The target is beta-microseminoprotein, from Laurasiatheria.

Target sequence: MKFLLGTLVVLATFVTLCNSQCYFIPNQSLKPNECQDLKGVSHPLNSVWKTKDCEECTCGQNAISCCNTAAIPTGYDTNKCQKILNKKTCTYTVVEKKDPGKTCDVTGWVL

Starting nanobody, numbered sequentially along the chain: EVQLQASGGGFVQPGGSLRLSCAASGYTDNFFAMGWFRQAPGKEREFVSAISWNSGGTTYYADSVKGRFTISRDNSKNTVYLQMNSLRAEDTATYYCAPGFPIRGGRLVFDSDYWGQGTQVTVSS

Computed backbone of the complex, before any changes:
């Protein structure tokens, strides 16, 4: 069964870099087991929550960290196509500018 | 356009010391603070220390480094240093520096978009 070793290997994969867009807010509160977010809401240590802007936030012992959760498409024809963010699912789709009902090929994504 | 360069990493035995430097080029007058972050393989990025330019030069430390690490600033050169003493194996990571910007309530935000390549610290016997 040597023919199985002749299978074409297509290396068209894009490796997503672990370079998430994040921001950090050091804790300035004296309460050691919680974080206060920018709206004044308290979150327990190690809790995780999502924002309306497709961010996932975590209360760490020393800082709040918030990271983007919507992977951003990078490999498409920007002249003919546009990206559209669905904030309910936190996903981008790439569609034709002239006909948003038609999707475009995307060859790369970054988070 | 800001470029942050962390340097001074290396290999050191447990209990040893290293001094990291963070130098900024570009329009550093817009910075309110400078912070250190680190990431070990397979772990999430974590806050280490920060120093602000505001009244008194307020310093911040993660609990895990308090008493072992000291952050300082060169007043005239927009360079921040992290003196790391009593190093442990769990301090092994890539160390990054990031600018701090003011937000409401006197709080600071540190944005990972400004991070450079970082500097590797390896604590091993």
């Amino acid at each position: 069964m040597k023919f199985l070793l002749g299978t074409l290997v297509v290396l068209a994969t894009f490796v997503t870099l672990c370079n998430s867009q994040c921001y950090f807010i050091p804790n300035q509160s004296l309460k050691p087991n919680e974080c206060q977010d920018l709206k004044g809401v308290s979150h327990p240590l190690n809790s995780v929550w999502k924002t309306k802007d497709c961010e996932e936030c975590t209360c760490g012992q020393n800082a709040i960290s918030c990271c983007n959760t919507a992977a951003i498409p990078t490999g498409y024809d920007t002249n003919k196509c546009q990206k559209i963010l669905n904030k309910k699912t936190c996903t981008y789709t790439v569609v034709e500018k002239k006909d948003p009902g038609k999707t475009c090929d995307v060859t790369g994504w970054v988070l | 356009e800001v470029q942050l360069q962390a340097s001074g990493g290396g290999f050191v035995q447990p209990g040893g010391s290293l001094r990291l430097s963070c130098a900024a080029s570009g329009y550093t007058d817009n910075f309110f603070a400078m912070g250190w972050f680190r990431q070990a393989p397979g772990k999430e990025r974590e806050f280490v220390s920060a120093i602000s330019w505001n009244s008194g030069g307020t310093t911040y430390y993660a609990d895990s480094v308090k008493g072992r690490f000291t952050i300082s600033r060169d007043n005239s050169k927009n360079t921040v240093y992290l003196q790391m003493n009593s190093l442990r194996a769990e301090d092994t990571a890539t160390y990054y520096c990031a600018p701090g910007f003011p937000i409401r309530g006197g709080r600071l935000v540190f944005d990972s978009d400004y991070w450079g390549q970082g500097t590797q610290v390896t604590v091993s016997s």

All structures here are predictions, and every effect on binding is judged from their computed interface scores rather than measured.

Q: Trial 1 swaps leucine 108 to threonine and serine 112 to alanine, both in the binder's CDR3 loop. How does it compare with the starting design?

A: It is inferior by the score, so the starting design remains the current lead. Ser112 hydrogen-bonds to the backbone of target Ser20 and Cys22, while Leu108 only grazes target Phe24, Ile25 and Pro26. Losing the serine hydroxyl may matter, but the variant cannot be placed reliably, and either swap could be responsible.

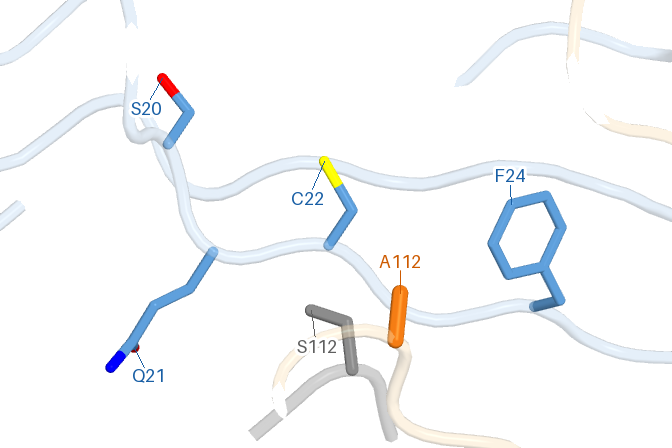
Serine 112 to alanine near target Ser20, Gln21, Cys22 and Phe24, with the old side chain gray, the new one orange and the target's residues blue. The close-ups each come from a single predicted structure, whose polar contacts are dashed; the text goes by what most predictions agree on, which may be fewer bonds.

Q: Trial 2 tries isoleucine 103 to phenylalanine and serine 112 to valine, both in CDR3. What happens?

A: Predicted affinity is essentially unchanged, and neither swap is kept. Phe103 rests against target Leu38, as isoleucine did. Val112 lacks the serine's side-chain hydrogen bonds, but keeps the main-chain bond with target Cys22 and reaches target Phe24. Nonpolar contact may be compensating for the missing hydroxyl.

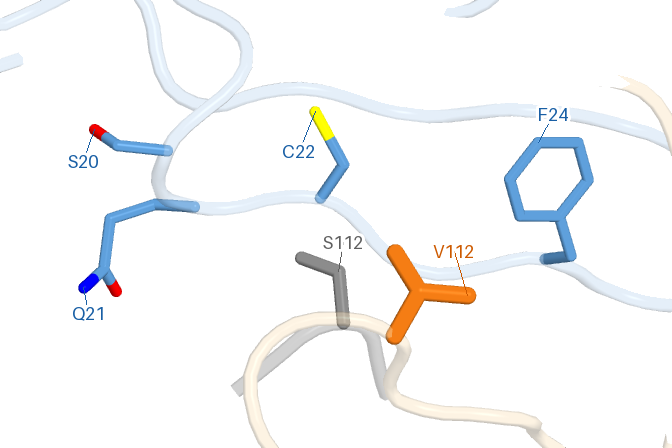
Serine 112 to valine near target Ser20, Cys22 and Phe24.

Q: What follows in trial 3 from arginine 104 to leucine and leucine 108 to phenylalanine in CDR3?

A: The pair is expected to enhance affinity, and this design becomes the current lead. Position 104 has no lasting target contact before or after, and Phe108 skims target Phe24, Ile25 and Pro26 just as leucine did. Binder framework Gln39 gains a hydrogen bond to target Asn19, but the swapped residues' own contacts do not explain the gain.

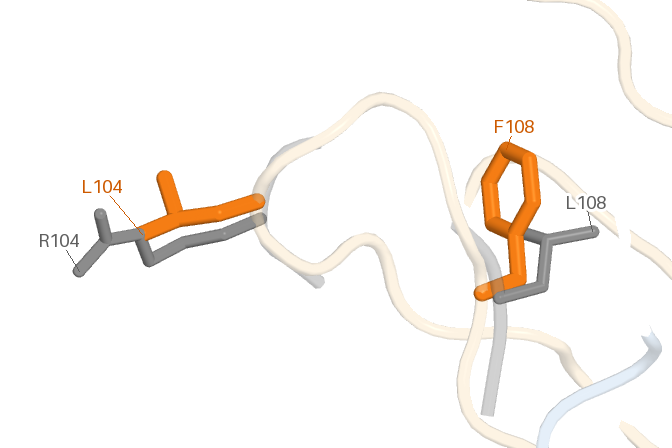
Leucine 108 to phenylalanine and arginine 104 to leucine, with no target residue close enough to draw.

Q: Trial 4 makes the CDR3 swaps isoleucine 103 to valine and arginine 107 to tyrosine. How does it fare?

A: It is far inferior by the score and is discarded. In the current lead, Ile103 lies against target Ile25 and Leu38, and Arg107 touches target Gln28 and hydrogen-bonds to the backbone of Gln36 and Asp37. Valine has less reach, and tyrosine cannot reproduce arginine's array of hydrogen-bond donors. Either could contribute, and no dependable pose emerges.

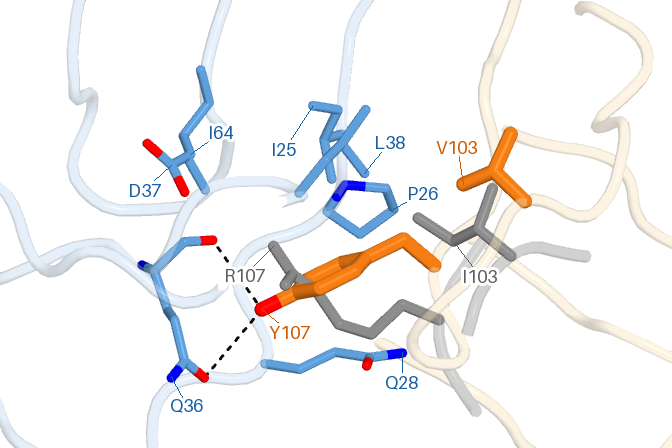
Arginine 107 to tyrosine and isoleucine 103 to valine near target Ile25, Gln28, Gln36, Asp37 and Leu38.

Q: In trial 5, CDR3 takes aspartate 111 to arginine and serine 112 to threonine. What is the effect?

A: The design is superior by the score and takes over as the current lead. Thr112 retains the serine's hydrogen bonds to target Cys22 and adds close contact with Cys22 and Phe24, plausibly through its extra methyl group. Position 111 reverses charge but still only brushes target Cys22 and Tyr23. The gain belongs to the pair, and comes even though binder Gln39 and Asp113 lose their hydrogen bonds to target Asn19 and Gln21.

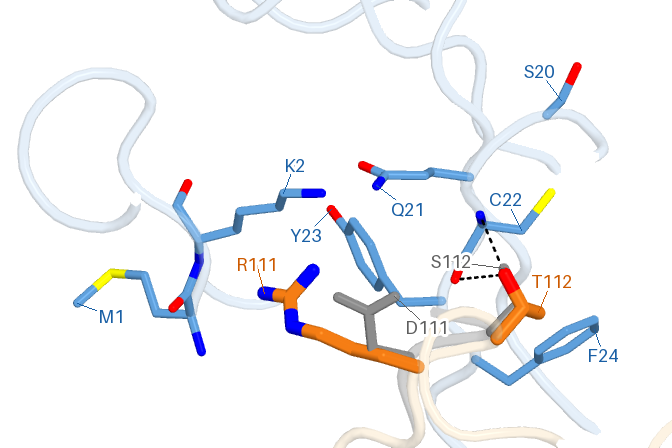
Serine 112 to threonine and aspartate 111 to arginine, with the old binder laid onto the new pose near target Cys22, Tyr23 and Phe24.

Q: Trial 6 combines proline 102 to isoleucine with threonine 112 to phenylalanine in CDR3. What results?

A: The combination is expected to reduce affinity greatly, so the current lead stands. Pro102 makes no regular target contact, though its rigid ring may shape the loop. Phenylalanine replaces the small hydroxyl-bearing side chain beside target Cys22 with a bulky ring. The prediction finds no convincing placement, leaving the cause open.

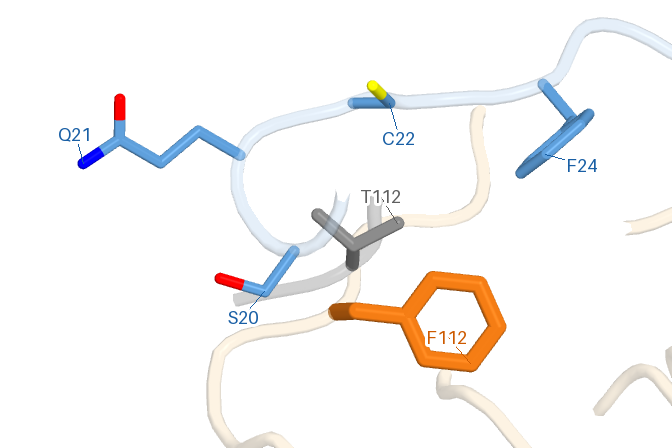
Threonine 112 to phenylalanine near target Ser20, Cys22 and Phe24.

Q: What does glycine 105 to leucine, in CDR3, do in trial 7?

A: This swap is expected to reduce affinity and is dropped. Both residues make only glancing contact with target Gln28, so the added side chain gains little, and binder Arg107 loses its contact with target Ile25. Glycine may allow a loop shape that leucine strains.

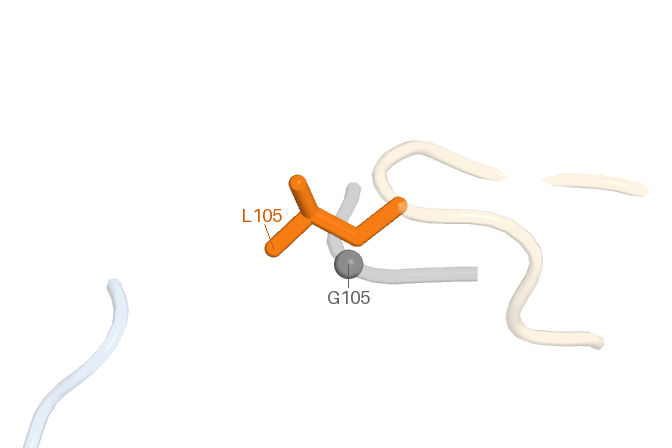
Glycine 105 to leucine, with no target residue near enough to show.

Q: Trial 8 swaps phenylalanine 108 to lysine and phenylalanine 110 to leucine in CDR3. How does it compare?

A: By the score it is much inferior, and the current lead is unchanged. Phe110 shares a main-chain hydrogen bond with target Phe24 and sits against Pro26, a common pairing for an aromatic ring. Losing that ring could hurt, as could placing a charge at 108 near nonpolar target residues. The variant's pose is too uncertain to say.

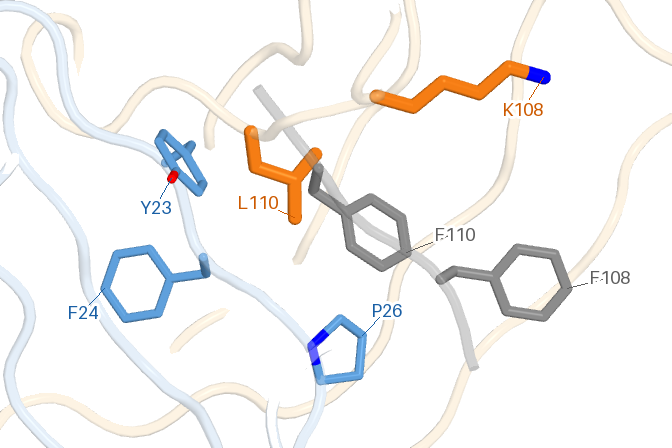
Phenylalanine 110 to leucine and phenylalanine 108 to lysine near target Tyr23, Phe24 and Pro26.

Q: How does trial 9 turn out, with arginine 107 to leucine and threonine 112 to aspartate in CDR3?

A: It is expected to reduce affinity sharply and is set aside. Leucine's side chain cannot hydrogen-bond to the backbone of target Gln36 and Asp37, and aspartate brings a charge where threonine met target Cys22 and Phe24. Both seem poor matches, although no reliable complex is available to confirm either.

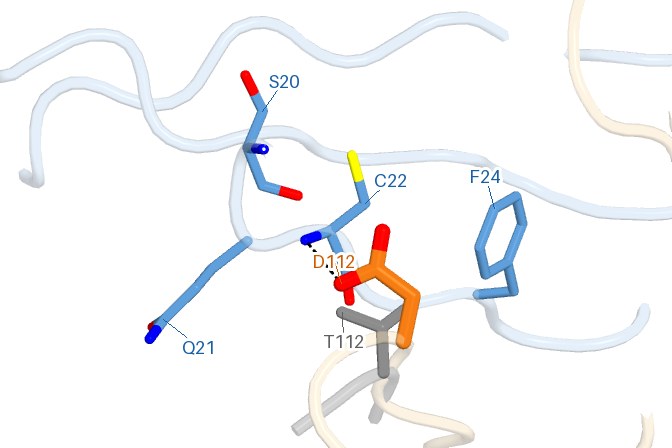
Threonine 112 to aspartate near target Gln21, Cys22 and Phe24.

Q: Trial 10 tests arginine 107 to glutamine with valine 109 to methionine, both in CDR3. What is the outcome?

A: The variant is inferior by the score and is not kept. Gln107 still touches target Ile25, but loses the contact with Gln28 and the hydrogen bonds to Gln36 and Asp37, perhaps because it is shorter. Met109 meets target Tyr23 but not Ile25, whereas valine met both. Binder Gly106 also loses its backbone hydrogen bond to target Gln28.

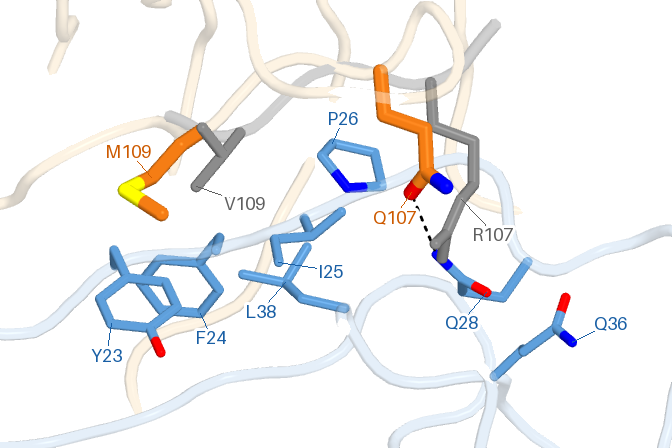
Arginine 107 to glutamine and valine 109 to methionine near target Tyr23, Ile25, Gln28 and Gln36.

Q: Trial 11 pairs isoleucine 103 to phenylalanine with phenylalanine 110 to tryptophan in CDR3. What happens?

A: The pair is expected to reduce affinity heavily, and the current lead stays. No trustworthy pose is found. Phe103 appeared without a net penalty in trial 2, so suspicion falls on tryptophan, which may be too large for the site at target Pro26. The surrounding sequence has changed since then, however, so this is only an inference.

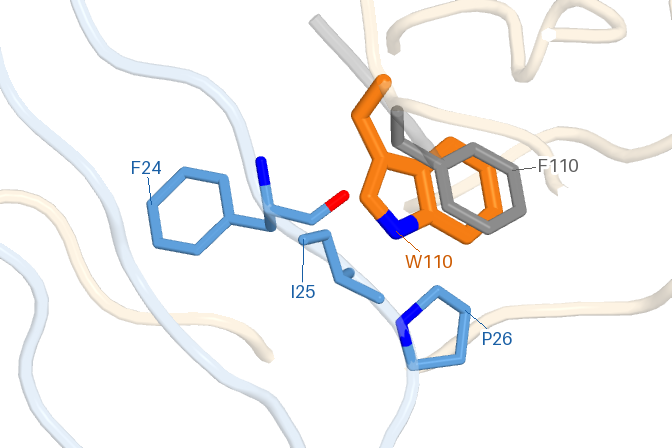
Phenylalanine 110 to tryptophan near target Phe24, Ile25 and Pro26.

Q: What comes of arginine 107 to leucine alone, in trial 12?

A: This CDR3 swap is far inferior by the score and is rejected. Arginine lay along target Ile25, Gln28 and Gln36 while bonding to the backbone of Gln36 and Asp37. With leucine the binder has no well-defined placement, which suggests that nonpolar bulk cannot replace the long, polar-tipped side chain. This swap could account for trial 9 by itself.

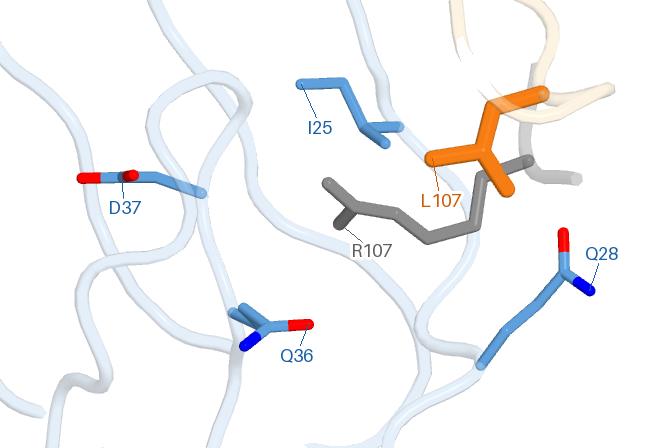
Arginine 107 to leucine near target Ile25, Gln28, Gln36 and Asp37.

Q: And what of threonine 112 to phenylalanine alone, in trial 13?

A: It is expected to reduce affinity substantially, so Thr112 stays in CDR3. Phe112 keeps the main-chain bond with target Cys22 and touches Phe24, but loses threonine's side-chain bond and snug fit at Cys22. In the binder's framework, Arg45 and Phe47 gain contacts, while Arg45 loses its bond to target Ser20 and Trp115 leaves target Phe24. Since valine was tolerated in trial 2, bulk is a likelier problem than the missing hydroxyl.

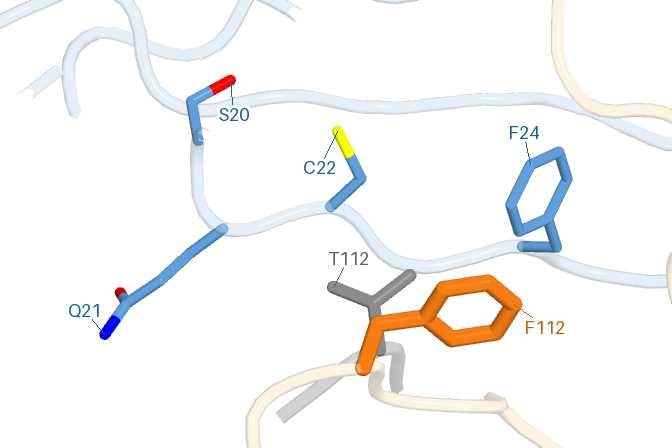
Threonine 112 to phenylalanine beside target Ser20, Cys22 and Phe24.

Q: Trial 14 makes the CDR3 swaps arginine 107 to glycine and threonine 112 to serine. How does it fare?

A: It proves far inferior by the score and is not carried forward. The pose is unresolved, but serine served at 112 in earlier leads. The likelier cause is Gly107, which has no side chain to reach target Gln36 and Asp37.

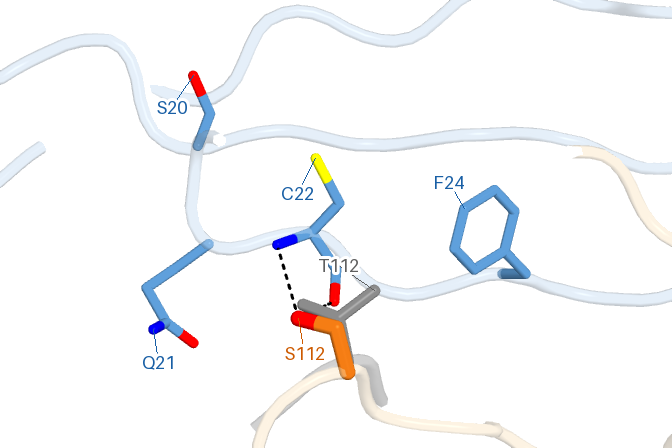
Threonine 112 to serine near target Ser20, Cys22 and Phe24.

Q: In trial 15, CDR3 takes glycine 106 to tyrosine and phenylalanine 108 to methionine. What is the effect?

A: Together they are expected to reduce affinity steeply, and neither is kept. Gly106 hydrogen-bonds through its backbone to target Gln28, while Phe108 hardly reaches the target. Tyrosine might distort the loop next to binder Arg107, but with no credible pose, methionine cannot be ruled out.

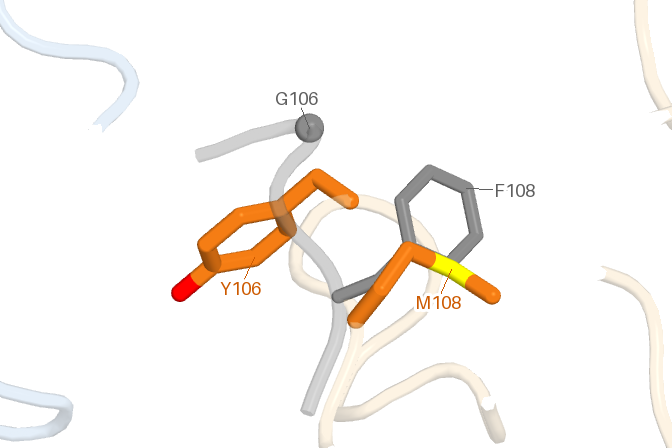
Phenylalanine 108 to methionine and glycine 106 to tyrosine, with no target residue within drawing range.

Q: What does trial 16 show for arginine 111 to glutamine in CDR3?

A: The swap is much inferior by the score, so Arg111 remains. Both residues only brush target Cys22 and Tyr23. Elsewhere, binder Arg45 loses its bond to target Ser20 and binder Arg107 its contact with target Ile25. Arginine's charge or length may matter, but its direct contacts do not explain so large a drop.

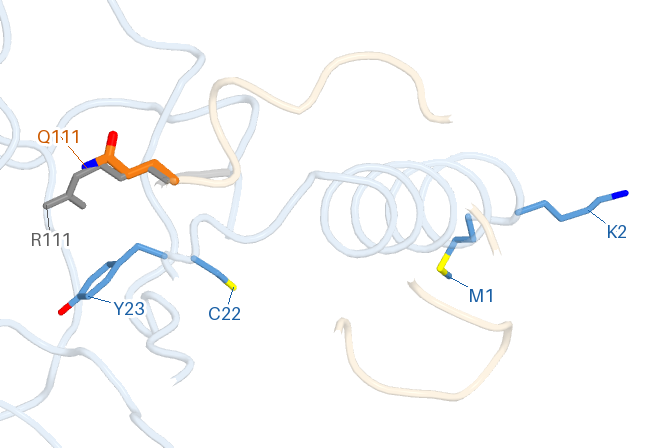
Arginine 111 to glutamine near target Cys22 and Tyr23.

Q: Trial 17 tries valine 109 to alanine and phenylalanine 110 to valine in CDR3. What results?

A: These swaps are expected to reduce affinity severely, leaving the current lead in place. Val109 covers target Tyr23 and Ile25, and Phe110 covers Pro26. Shrinking both probably removes much of the nonpolar contact along this target strand, though the variant yields no firm pose to inspect.

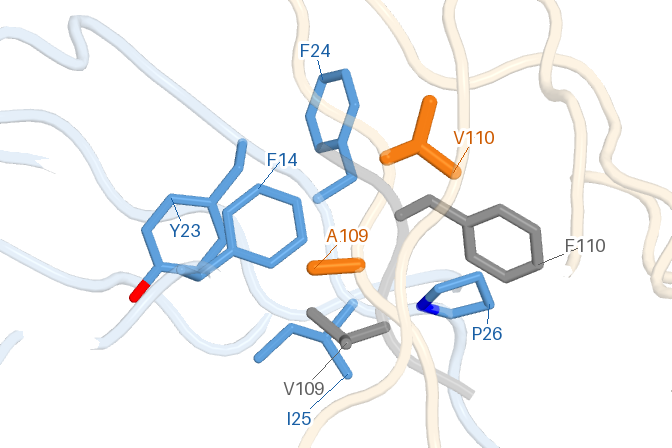
Phenylalanine 110 to valine and valine 109 to alanine near target Tyr23, Phe24, Ile25 and Pro26.

Q: How does aspartate 113 to tyrosine, in CDR3, fare in trial 18?

A: It is expected to enhance affinity and becomes the current lead. Asp113 only grazed target Gln21, Tyr113 has no persistent target contact, and binder Gly106 loses its bond to target Gln28. The contacts do not account for the gain, which might reflect the removed charge or a change in loop shape.

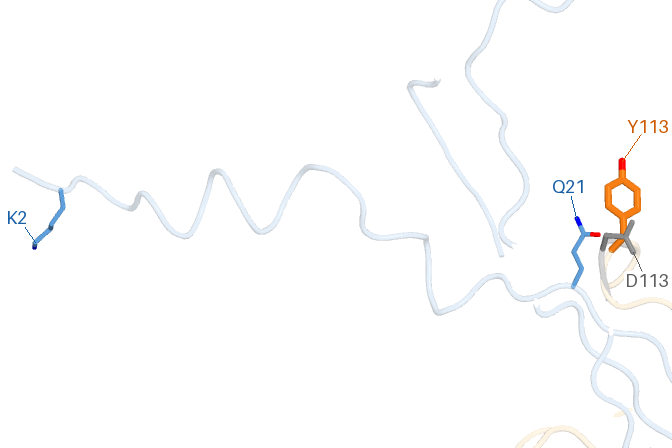
Aspartate 113 to tyrosine near target Lys2 and Gln21.

The best design overall is that of trial 18, which carries Leu104, Phe108, Arg111, Thr112 and Tyr113. It is far superior to the start by the score, and its predicted interface is moderately confident.

Final sequence: EVQLQASGGGFVQPGGSLRLSCAASGYTDNFFAMGWFRQAPGKEREFVSAISWNSGGTTYYADSVKGRFTISRDNSKNTVYLQMNSLRAEDTATYYCAPGFPILGGRFVFRTYYWGQGTQVTVSS

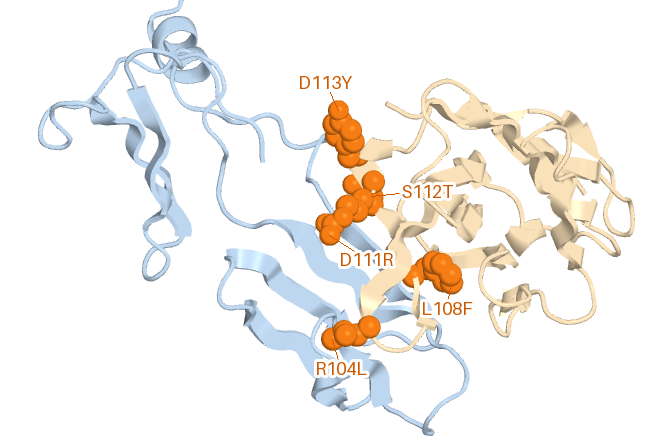
The whole final complex, with the target pale blue, the binder pale orange and side chains that differ from the start as orange spheres.

The predictions favor a CDR3 that runs along the target strand from Cys22 to Pro26, held by main-chain hydrogen bonds from binder Thr112 and Phe110. Position 112 suits a small side chain such as threonine. Nonpolar binder residues Ile103, Val109 and Phe110 cover target Tyr23, Ile25, Pro26 and Leu38, although none was varied alone. Position 107 favors arginine, which reaches the backbone of target Gln36 and Asp37, and position 111 favors arginine over glutamine.

The binder's framework completes the interface, with Phe37 and Trp115 on target Phe24, Phe47 on Pro26, Tyr60 on Gln28, and Ala62 and Asp63 at target Gln61 and Asn62. These positions were not varied. Leu104 with Phe108, and Tyr113, are favored despite little direct contact.

The predictions argue against replacing binder Arg107, putting a bulky ring at 112 or adding leucine at 105. More tentatively, since the evidence comes from paired swaps, they also disfavor changing Gly106, Val109 or Phe110.